# Tuning a nanobody against a DUF2795 protein

The nanobody covered a helical face and an adjoining extended loop on its target, a DUF2795 domain-containing protein from Intrasporangiaceae. This surface mixed aliphatic side chains with aspartates and arginines.

Target sequence: MTDEEVRRMTMVHPAPGTTGDRADGSLAADLADLRLVLADQSFPARQDDLIAACLGRGTPSRLCCRLAKLSREAVYDDLGQVLADVEAAALATG

Starting nanobody: DVQLQASGGGSVQAGGSLRLSCVASQNLSASYPRGWYRQVPGSQRERVALIGNSITYYAGSVEGRFTISRDNAKNSIYLQMNNLKPEDSAVYYCRAWGGGDYWGQGTQVTVSS

Co-folded model of the target and the binder:
Amino acid sequence: MTDEEVRRMTMVHPAPGTTGDRADGSLAADLADLRLVLADQSFPARQDDLIAACLGRGTPSRLCCRLAKLSREAVYDDLGQVLADVEAAALATG
Amino acid sequence: DVQLQASGGGSVQAGGSLRLSCVASQNLSASYPRGWYRQVPGSQRERVALIGNSITYYAGSVEGRFTISRDNAKNSIYLQMNNLKPEDSAVYYCRAWGGGDYWGQGTQVTVSS
């Protein structure tokens, strides 16, 4: 593991008024952001690991809330499994 | 098939600016992030700037100088490159990915000192 990977990317939030859909907190939009937030996440991972990555630098709390709805007991082997469960949780609309 | 078309490269002196554009031939899912990558011959392609919906990431070497933006109405992303340095010289590629993975053909940026 190289130190270079630890310092590669810095999150910068876009200006708030850039979307036509106001709360563009739709599932599809959040999945795009989650793919970026979790891009360098190591697997296997549990919810705690994912939330820790999400709570990193400046991530909107909405995205962390999506991850907080996942099962504490699940162990994920890759990002695709995580996003599938985020999608399933959103459809349950609890 | 989806094609990404990158443009806007060219030659500029150090300290100058360029704006890269990338247009998709079809509307891609909002769940697909987009990005700009660059490659110098003999090196691996590296991430330069990435954009989701409300989140952007920048390589440390370009932060504060480059700005990625996205215009969904035009199926386009942009990279504004200010205060260019010779080490920014590379072929720049745009990418969109998610369920599929799409790359542009690249546009050359050359910065002379």
């Amino acid at each position: 593991m190289t130190d270079e990977e630890v310092r590669r990317m810095t999150m910068v939030h876009p200006a708030p008024g850039t979307t036509g859909d106001r709360a563009d907190g739709s599932l599809a939009a959040d999945l795009a952001d989650l793919r970026l937030v979790l891009a360098d996440q190591s697997f296997p991972a549990r919810q705690d690991d994912l939330i820790a990555a999400c709570l990193g630098r400046g991530t909107p709390s909405r995205l962390c809330c999506r991850l907080a709805k996942l099962s504490r007991e699940a162990v994920y082997d890759d990002l695709g499994q995580v996003l599938a469960d985020v999608e399933a949780a959103a459809l349950a609309t609890g | 098939d989806v094609q990404l078309q990158a443009s806007g490269g060219g030659s500029v002196q150090a300290g100058g600016s360029l704006r890269l554009s990338c247009v998709a031939s079809q509307n891609l899912s909002a769940s697909y992030p987009r990005g700009w990558y660059r490659q110098v011959p003999g090196s691996q392609r590296e991430r330069v700037a990435l954009i989701g919906n409300s989140i952007t990431y920048y390589a440390g070497s370009v932060e504060g100088r480059f700005t990625i933006s996205r215009d969904n109405a035009k199926n386009s992303i942009y990279l504004q490159m200010n205060n260019l340095k010779p080490e920014d010289s590379a072929v720049y590629y745009c990418r969109a990915w998610g369920g599929g993975d799409y790359w542009g053909q690249g546009t050359q940026v050359t910065v002379s000192s």

All structures and binding outcomes described here came from computational prediction, not from measurement. Residues are numbered sequentially along each chain, without an antibody scheme. Each step made swaps in the incumbent, the best design so far, and only favored swaps were carried forward.

## Step 1: p.Leu50Trp + p.Ser54Phe + p.Tyr58Phe

In the binder's CDR2, Leu50 lay against target Met9 and Leu36, Ser54 hydrogen-bonded to target Asp33, and Tyr58 met target Thr10 and Val12. The calculation disfavored the variant and gave no reliable pose. Added bulk or the loss of the serine hydroxyl may have been responsible.

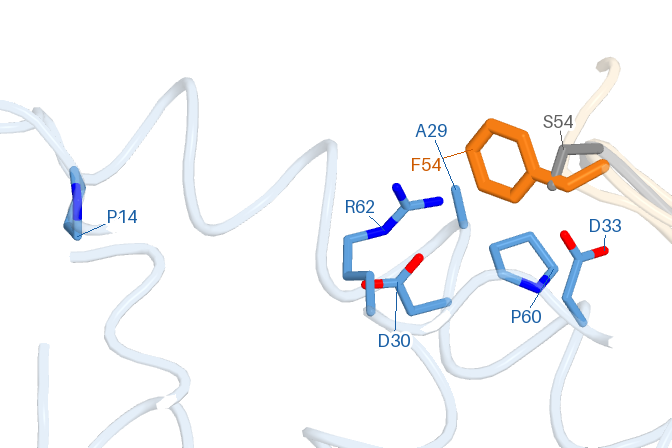
The p.Ser54Phe swap near target Asp33 and Arg62, with the old side chain gray, the new one orange and target residues blue. Throughout, dashed lines are the polar contacts of just the one model drawn; some don't hold up in repeat predictions, and the text doesn't count them.

## Step 2: p.Ser31Asn + p.Thr56Asn + p.Tyr57Phe

Binder Ser31 touched target Ala28, Thr56 hydrogen-bonded to target Val12, and Tyr57 covered target Met9, Met11, Leu36 and Val37. This combination was disfavored. Its placement was uncertain, so contacts could not explain the result.

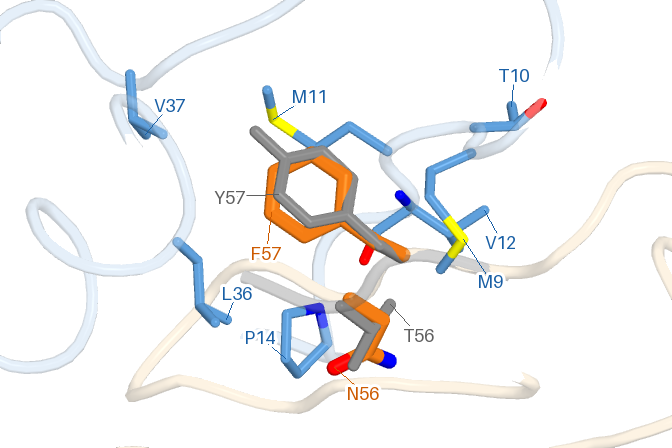
The p.Tyr57Phe + p.Thr56Asn swaps, overlaid on the earlier pose near target Val12 and Leu36.

## Step 3: p.Tyr57Val + p.Tyr58Asn

Binder Tyr57 occupied that hydrophobic patch, while Tyr58 paired its backbone with target Thr10. Favored by the calculation, the variant became the incumbent.

The pose shifted: Val57 rested on target Val12 and Leu36, Asn58 grazed target His13, and binder Tyr32 engaged target Arg35. Removing the rings may have let the nanobody settle differently, though neither swap was tested alone.

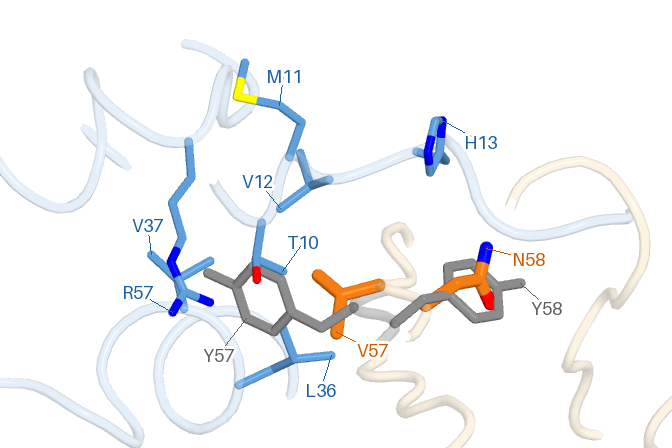
The p.Tyr57Val + p.Tyr58Asn swaps beside target Val12, His13 and Leu36.

## Step 4: p.Thr56Asn + p.Asn58Ser

Binder Thr56 now shared a backbone hydrogen bond with target His13 and touched target Ala15; Asn58 made little contact. The calculation strongly disfavored the pair, and no dependable pose emerged. Beta-branched threonine may have supported the extended backbone needed for pairing.

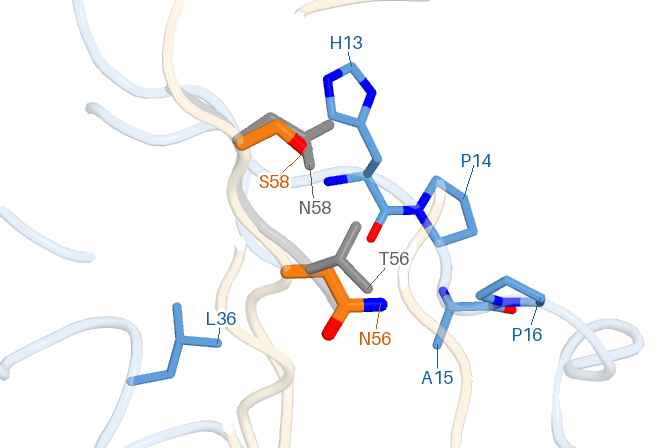
The p.Thr56Asn + p.Asn58Ser swaps, overlaid on the earlier pose near target His13 and Ala15.

## Step 5: p.Asn53Ser + p.Ile55Phe + p.Thr56Lys

Binder Ile55 nestled among target Val12, Asp33, Leu36 and Pro60, flanked by Asn53 on target Ala29 and Thr56 on target Ala15. These swaps were heavily disfavored, leaving the pose unresolved. Phenylalanine was possibly too large for the site, but the other swaps could have contributed.

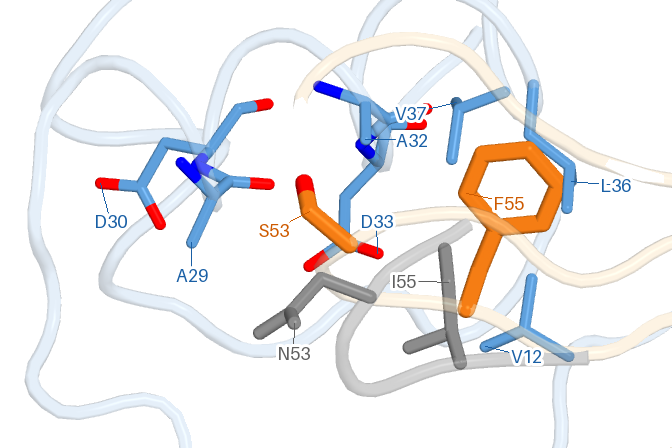
The p.Ile55Phe + p.Asn53Ser swaps, overlaid on the earlier pose near target Ala29, Asp33 and Leu36.

## Step 6: p.Tyr32Gln + p.Gly52Phe + p.Ser54Tyr

Binder Tyr32 held target Arg35, Gly52 skimmed the helix, and Ser54 hydrogen-bonded to target Ala15, Asp33 and Arg62. The calculation disfavored this set by a wide margin. No clear pose formed, perhaps because the new rings crowded CDR2 against the helix.

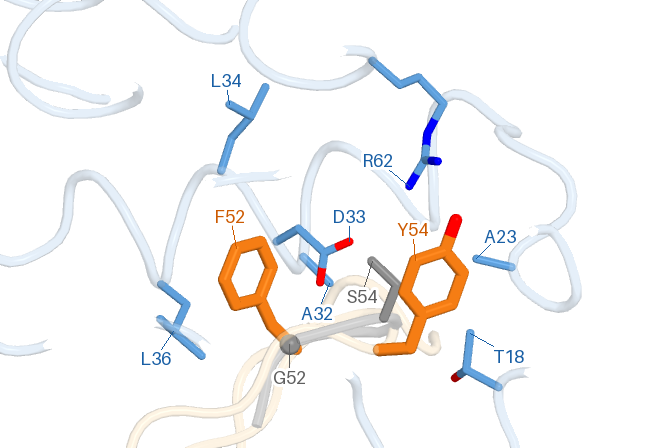
The p.Ser54Tyr + p.Gly52Phe swaps, overlaid on the earlier pose near target Asp33 and Arg62.

## Step 7: p.Tyr32Ser

In CDR1, Tyr32 both leaned on and hydrogen-bonded to target Arg35. The lone swap was strongly disfavored, with no trustworthy pose. Serine kept a hydroxyl but probably lacked the ring's reach and packing surface.

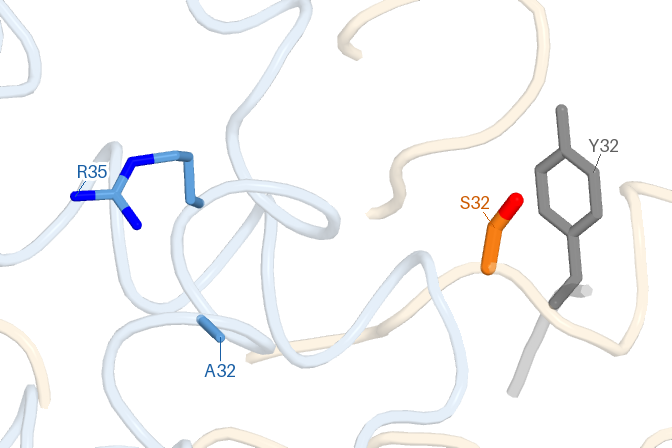
The p.Tyr32Ser swap beside target Ala32 and Arg35.

## Step 8: p.Leu50Met + p.Asn53Val + p.Ser54Thr

Binder Leu50 touched target Leu36, Asn53 touched target Ala29, and Ser54 bridged target Asp33 and Arg62. The calculation favored the trio, making it the incumbent.

All three positions kept their partners. Binder Pro33 regained target Leu36, while binder Ser31 lost contacts with the helix. Threonine plausibly preserved serine's hydroxyl bonds, but the source of the gain was unclear.

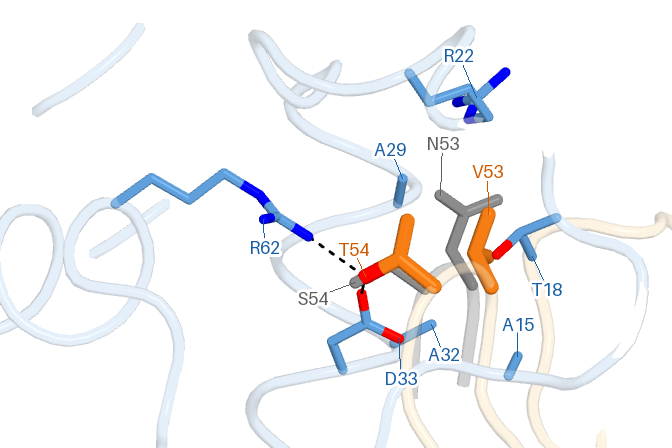
The p.Ser54Thr + p.Asn53Val swaps near target Ala29, Asp33 and Arg62.

## Step 9: p.Ile51Leu + p.Thr56Arg

Binder Ile51 and Thr56 both rested against target Ala15. Their replacement was sharply disfavored, and the nanobody could not be placed reliably. Both swaps removed beta-branching, which may have helped shape CDR2.

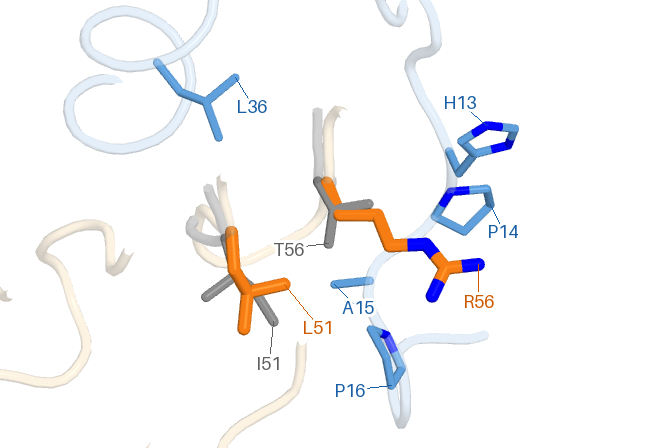
The p.Thr56Arg + p.Ile51Leu swaps near target His13 and Ala15.

## Step 10: p.Ile55Asn

Binder Ile55 sat between target Val12 in the loop and target Leu36 in the helix. The calculation strongly disfavored this swap and found no settled pose. Because asparagine is similar in size, the likely cost was a polar amide in a largely hydrophobic site.

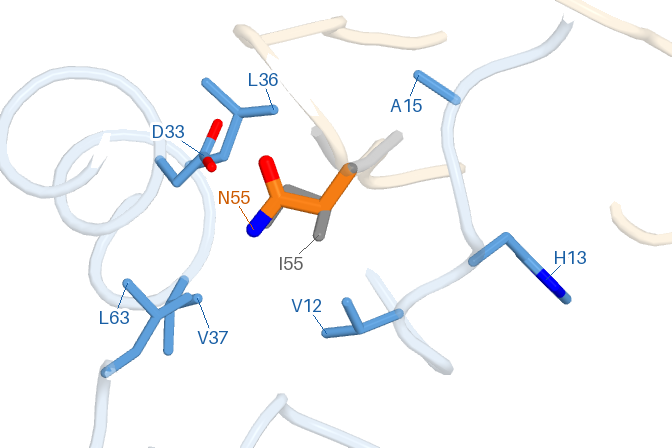
The p.Ile55Asn swap, overlaid on the earlier pose near target Val12 and Leu36.

## Step 11: p.Ile51Met + p.Thr54Gln

Binder Ile51 touched target Ala15, and Thr54 hydrogen-bonded to target Asp33 and Arg62. The variant was greatly disfavored and its pose doubtful. Glutamine may have been too long to reproduce the hydroxyl's bonds.

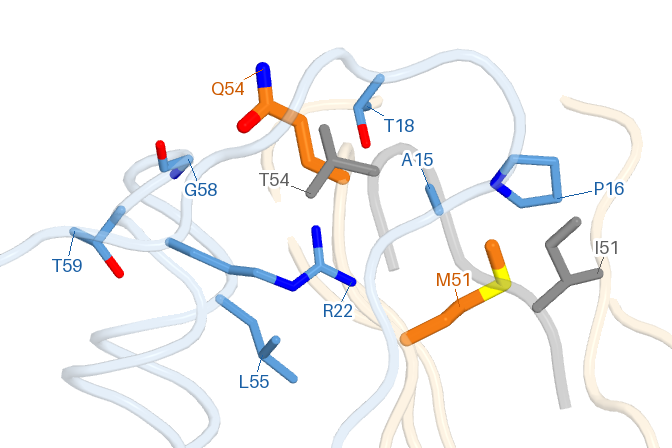
The p.Thr54Gln + p.Ile51Met swaps near target Ala15, Thr18 and Arg22.

## Step 12: p.Met50Leu + p.Val57Phe

Binder Met50 and Val57 shared target Leu36, with the valine also reaching target Met9 and Val12. The calculation heavily disfavored the pair, yielding no credible pose. Leucine had served in earlier incumbents, so suspicion fell on the ring, which may not have suited the shifted arrangement.

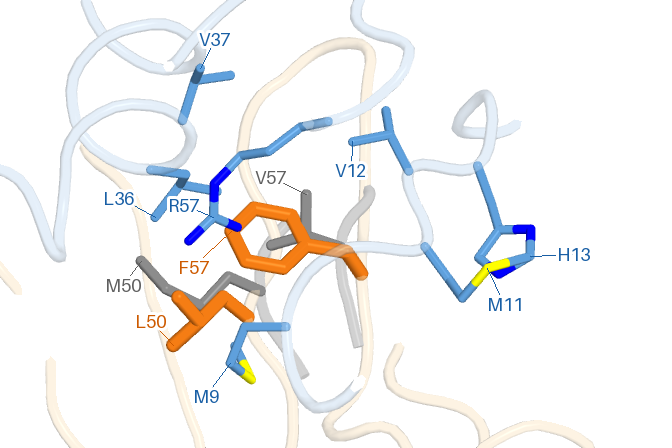
The p.Val57Phe + p.Met50Leu swaps near target Met9, Val12 and Leu36.

## Step 13: p.Val53Asn + p.Ala59Asn

Binder Val53 contacted target Ala29 and Asp33, while Ala59 brushed target Val6 through Met9. This pair was strongly disfavored, without a dependable pose. Earlier incumbents had carried Asn53, which tentatively implicated Asn59.

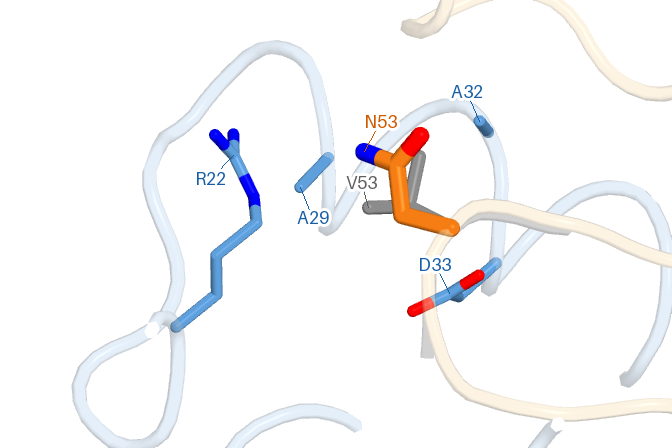
The p.Val53Asn swap, overlaid on the earlier pose near target Ala29 and Asp33.

## Step 14: p.Thr54Asp + p.Asn58Leu + p.Ala59Arg

Binder Thr54 bonded to target Asp33 and Arg62, Asn58 paired with target Thr10, and Ala59 lay near target Arg7. By a large margin, the calculation disfavored the swaps.

The pose moved: Asp54 merely touched target Ala15, Leu58 paired with target Met11, and binder Arg47 lost its salt bridge to target Asp40. Repulsion between the new aspartate and target Asp33 was a plausible cause.

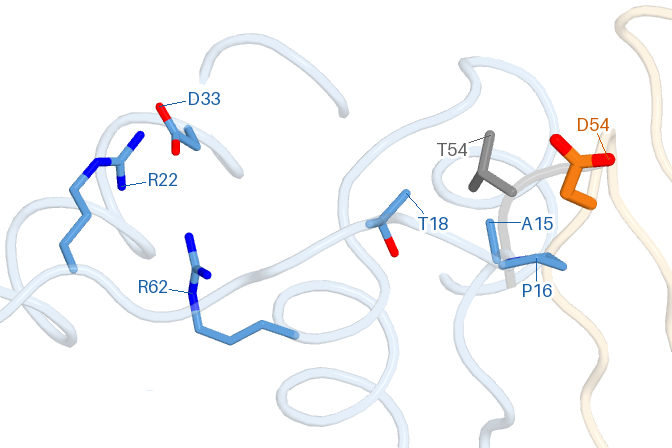
The p.Thr54Asp swap with target Ala15, Asp33 and Arg62.

## Step 15: p.Trp97Glu

In CDR3, Trp97 had originally touched target Leu36 but now had no persistent partner. Glutamate was favored by the calculation and entered the incumbent. It made no lasting target contact either, so the interface did not explain the gain.

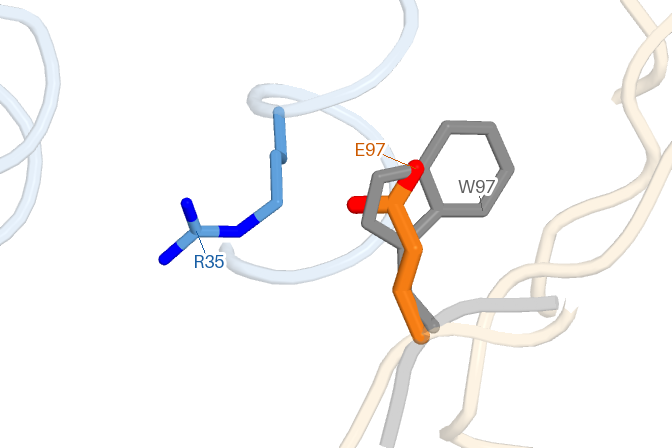
The p.Trp97Glu swap with target Arg35.

## Step 16: p.Pro33Ala + p.Val53Gly

Binder Pro33 lay against target Leu36, and Val53 against target Ala29. The calculation favored the smaller residues, and both were kept.

Ala33 touched target Arg35, Gly53 retained the backbone bond to target Asp33, and binder Arg47 gained contacts with target Met9 and Ala39. Greater backbone freedom may have allowed a better fit.

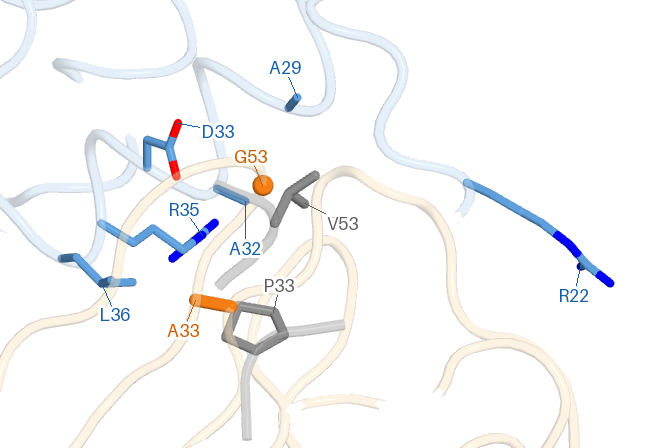
The p.Val53Gly + p.Pro33Ala swaps near target Asp33, Arg35 and Leu36.

## Step 17: p.Gly53Asp + p.Val57Glu + p.Gly98Asp

Binder Gly53 and Gly98 bonded through their backbones to target Asp33 and Arg35, respectively; Val57 covered target Met9, Val12 and Leu36. The acidic variant was disfavored.

Binder Asp53 and Glu57 formed salt bridges with target Arg22 and Arg57, but also approached target Asp33 and Asp40. Repulsion and reduced hydrophobic packing probably outweighed the new bridges.

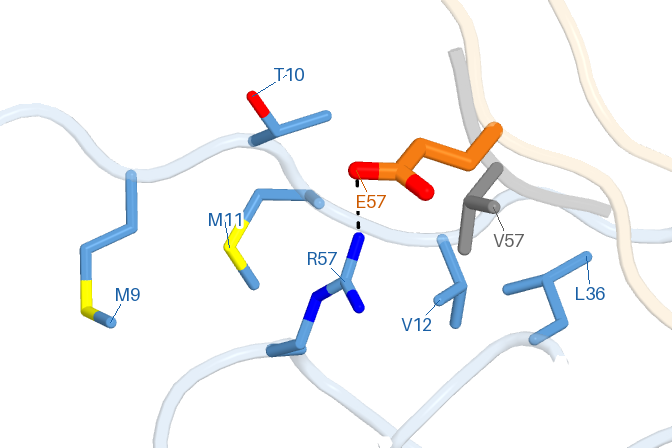
The p.Val57Glu swap near target Thr10, Leu36 and Arg57.

## Step 18: p.Ile51Ala + p.Thr54Asn + p.Gly98Ala

Binder Ile51 touched target Ala15, Thr54 linked target Asp33 and Arg62, and Gly98 bonded to target Arg35. The calculation strongly disfavored this set.

Ala98 kept its bond, but Ala51 no longer reached target Ala15. Asn54 turned toward target Ala23 and Asp24, giving up the side-chain bonds to target Asp33 and Arg62. These losses likely contributed.

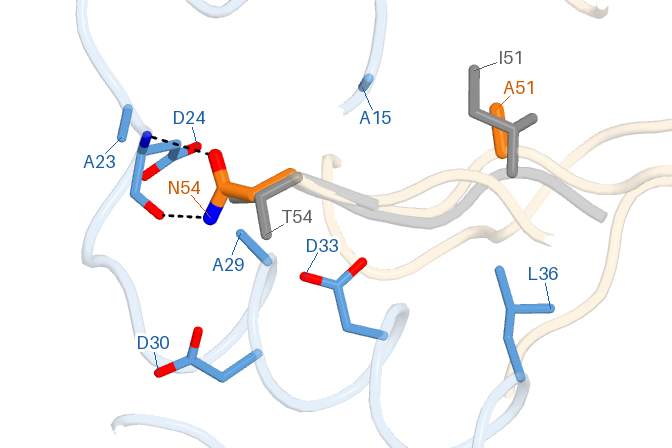
The p.Thr54Asn + p.Ile51Ala swaps near target Ala15, Asp24 and Asp33.

## What this target wants from a binder

The best design came from step 16 and was strongly favored over the start. It carried p.Pro33Ala + p.Leu50Met + p.Asn53Gly + p.Ser54Thr + p.Tyr57Val + p.Tyr58Asn + p.Trp97Glu.

Final nanobody: DVQLQASGGGSVQAGGSLRLSCVASQNLSASYARGWYRQVPGSQRERVAMIGGTITVNAGSVEGRFTISRDNAKNSIYLQMNNLKPEDSAVYYCRAEGGGDYWGQGTQVTVSS

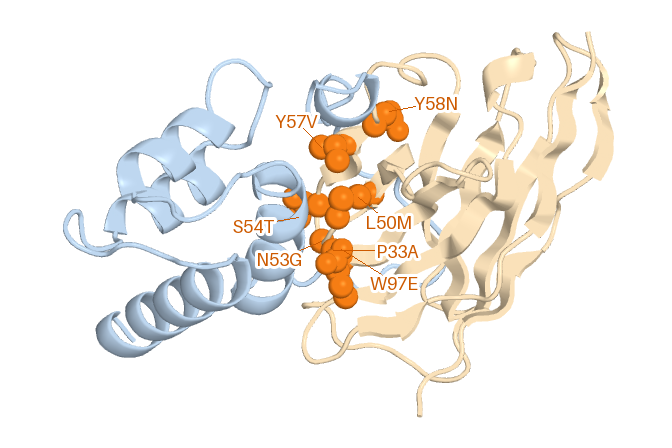
The final complex, with the target pale blue, the binder pale orange and side chains that differ from the start as orange spheres.

The predictions favored an interface carried by CDR2: a small hydroxyl residue at binder position 54 for target Asp33 and Arg62, and compact aliphatic residues at 55 and 57 against target Val12 and Leu36. Binder Thr56 and Asn58 paired backbones with the target loop, while framework Glu46 and Arg47 formed salt bridges with target Arg7 and Asp40.

Single swaps supported binder Ile55, Glu97 and Tyr32, although the last two were not among the final contacts. Other preferences, including small residues at binder positions 33 and 53, rested on combined swaps. The predictions argued against bulky or acidic residues at 54, a polar amide at 55, replacing Thr56, and rings or negative charge at 57.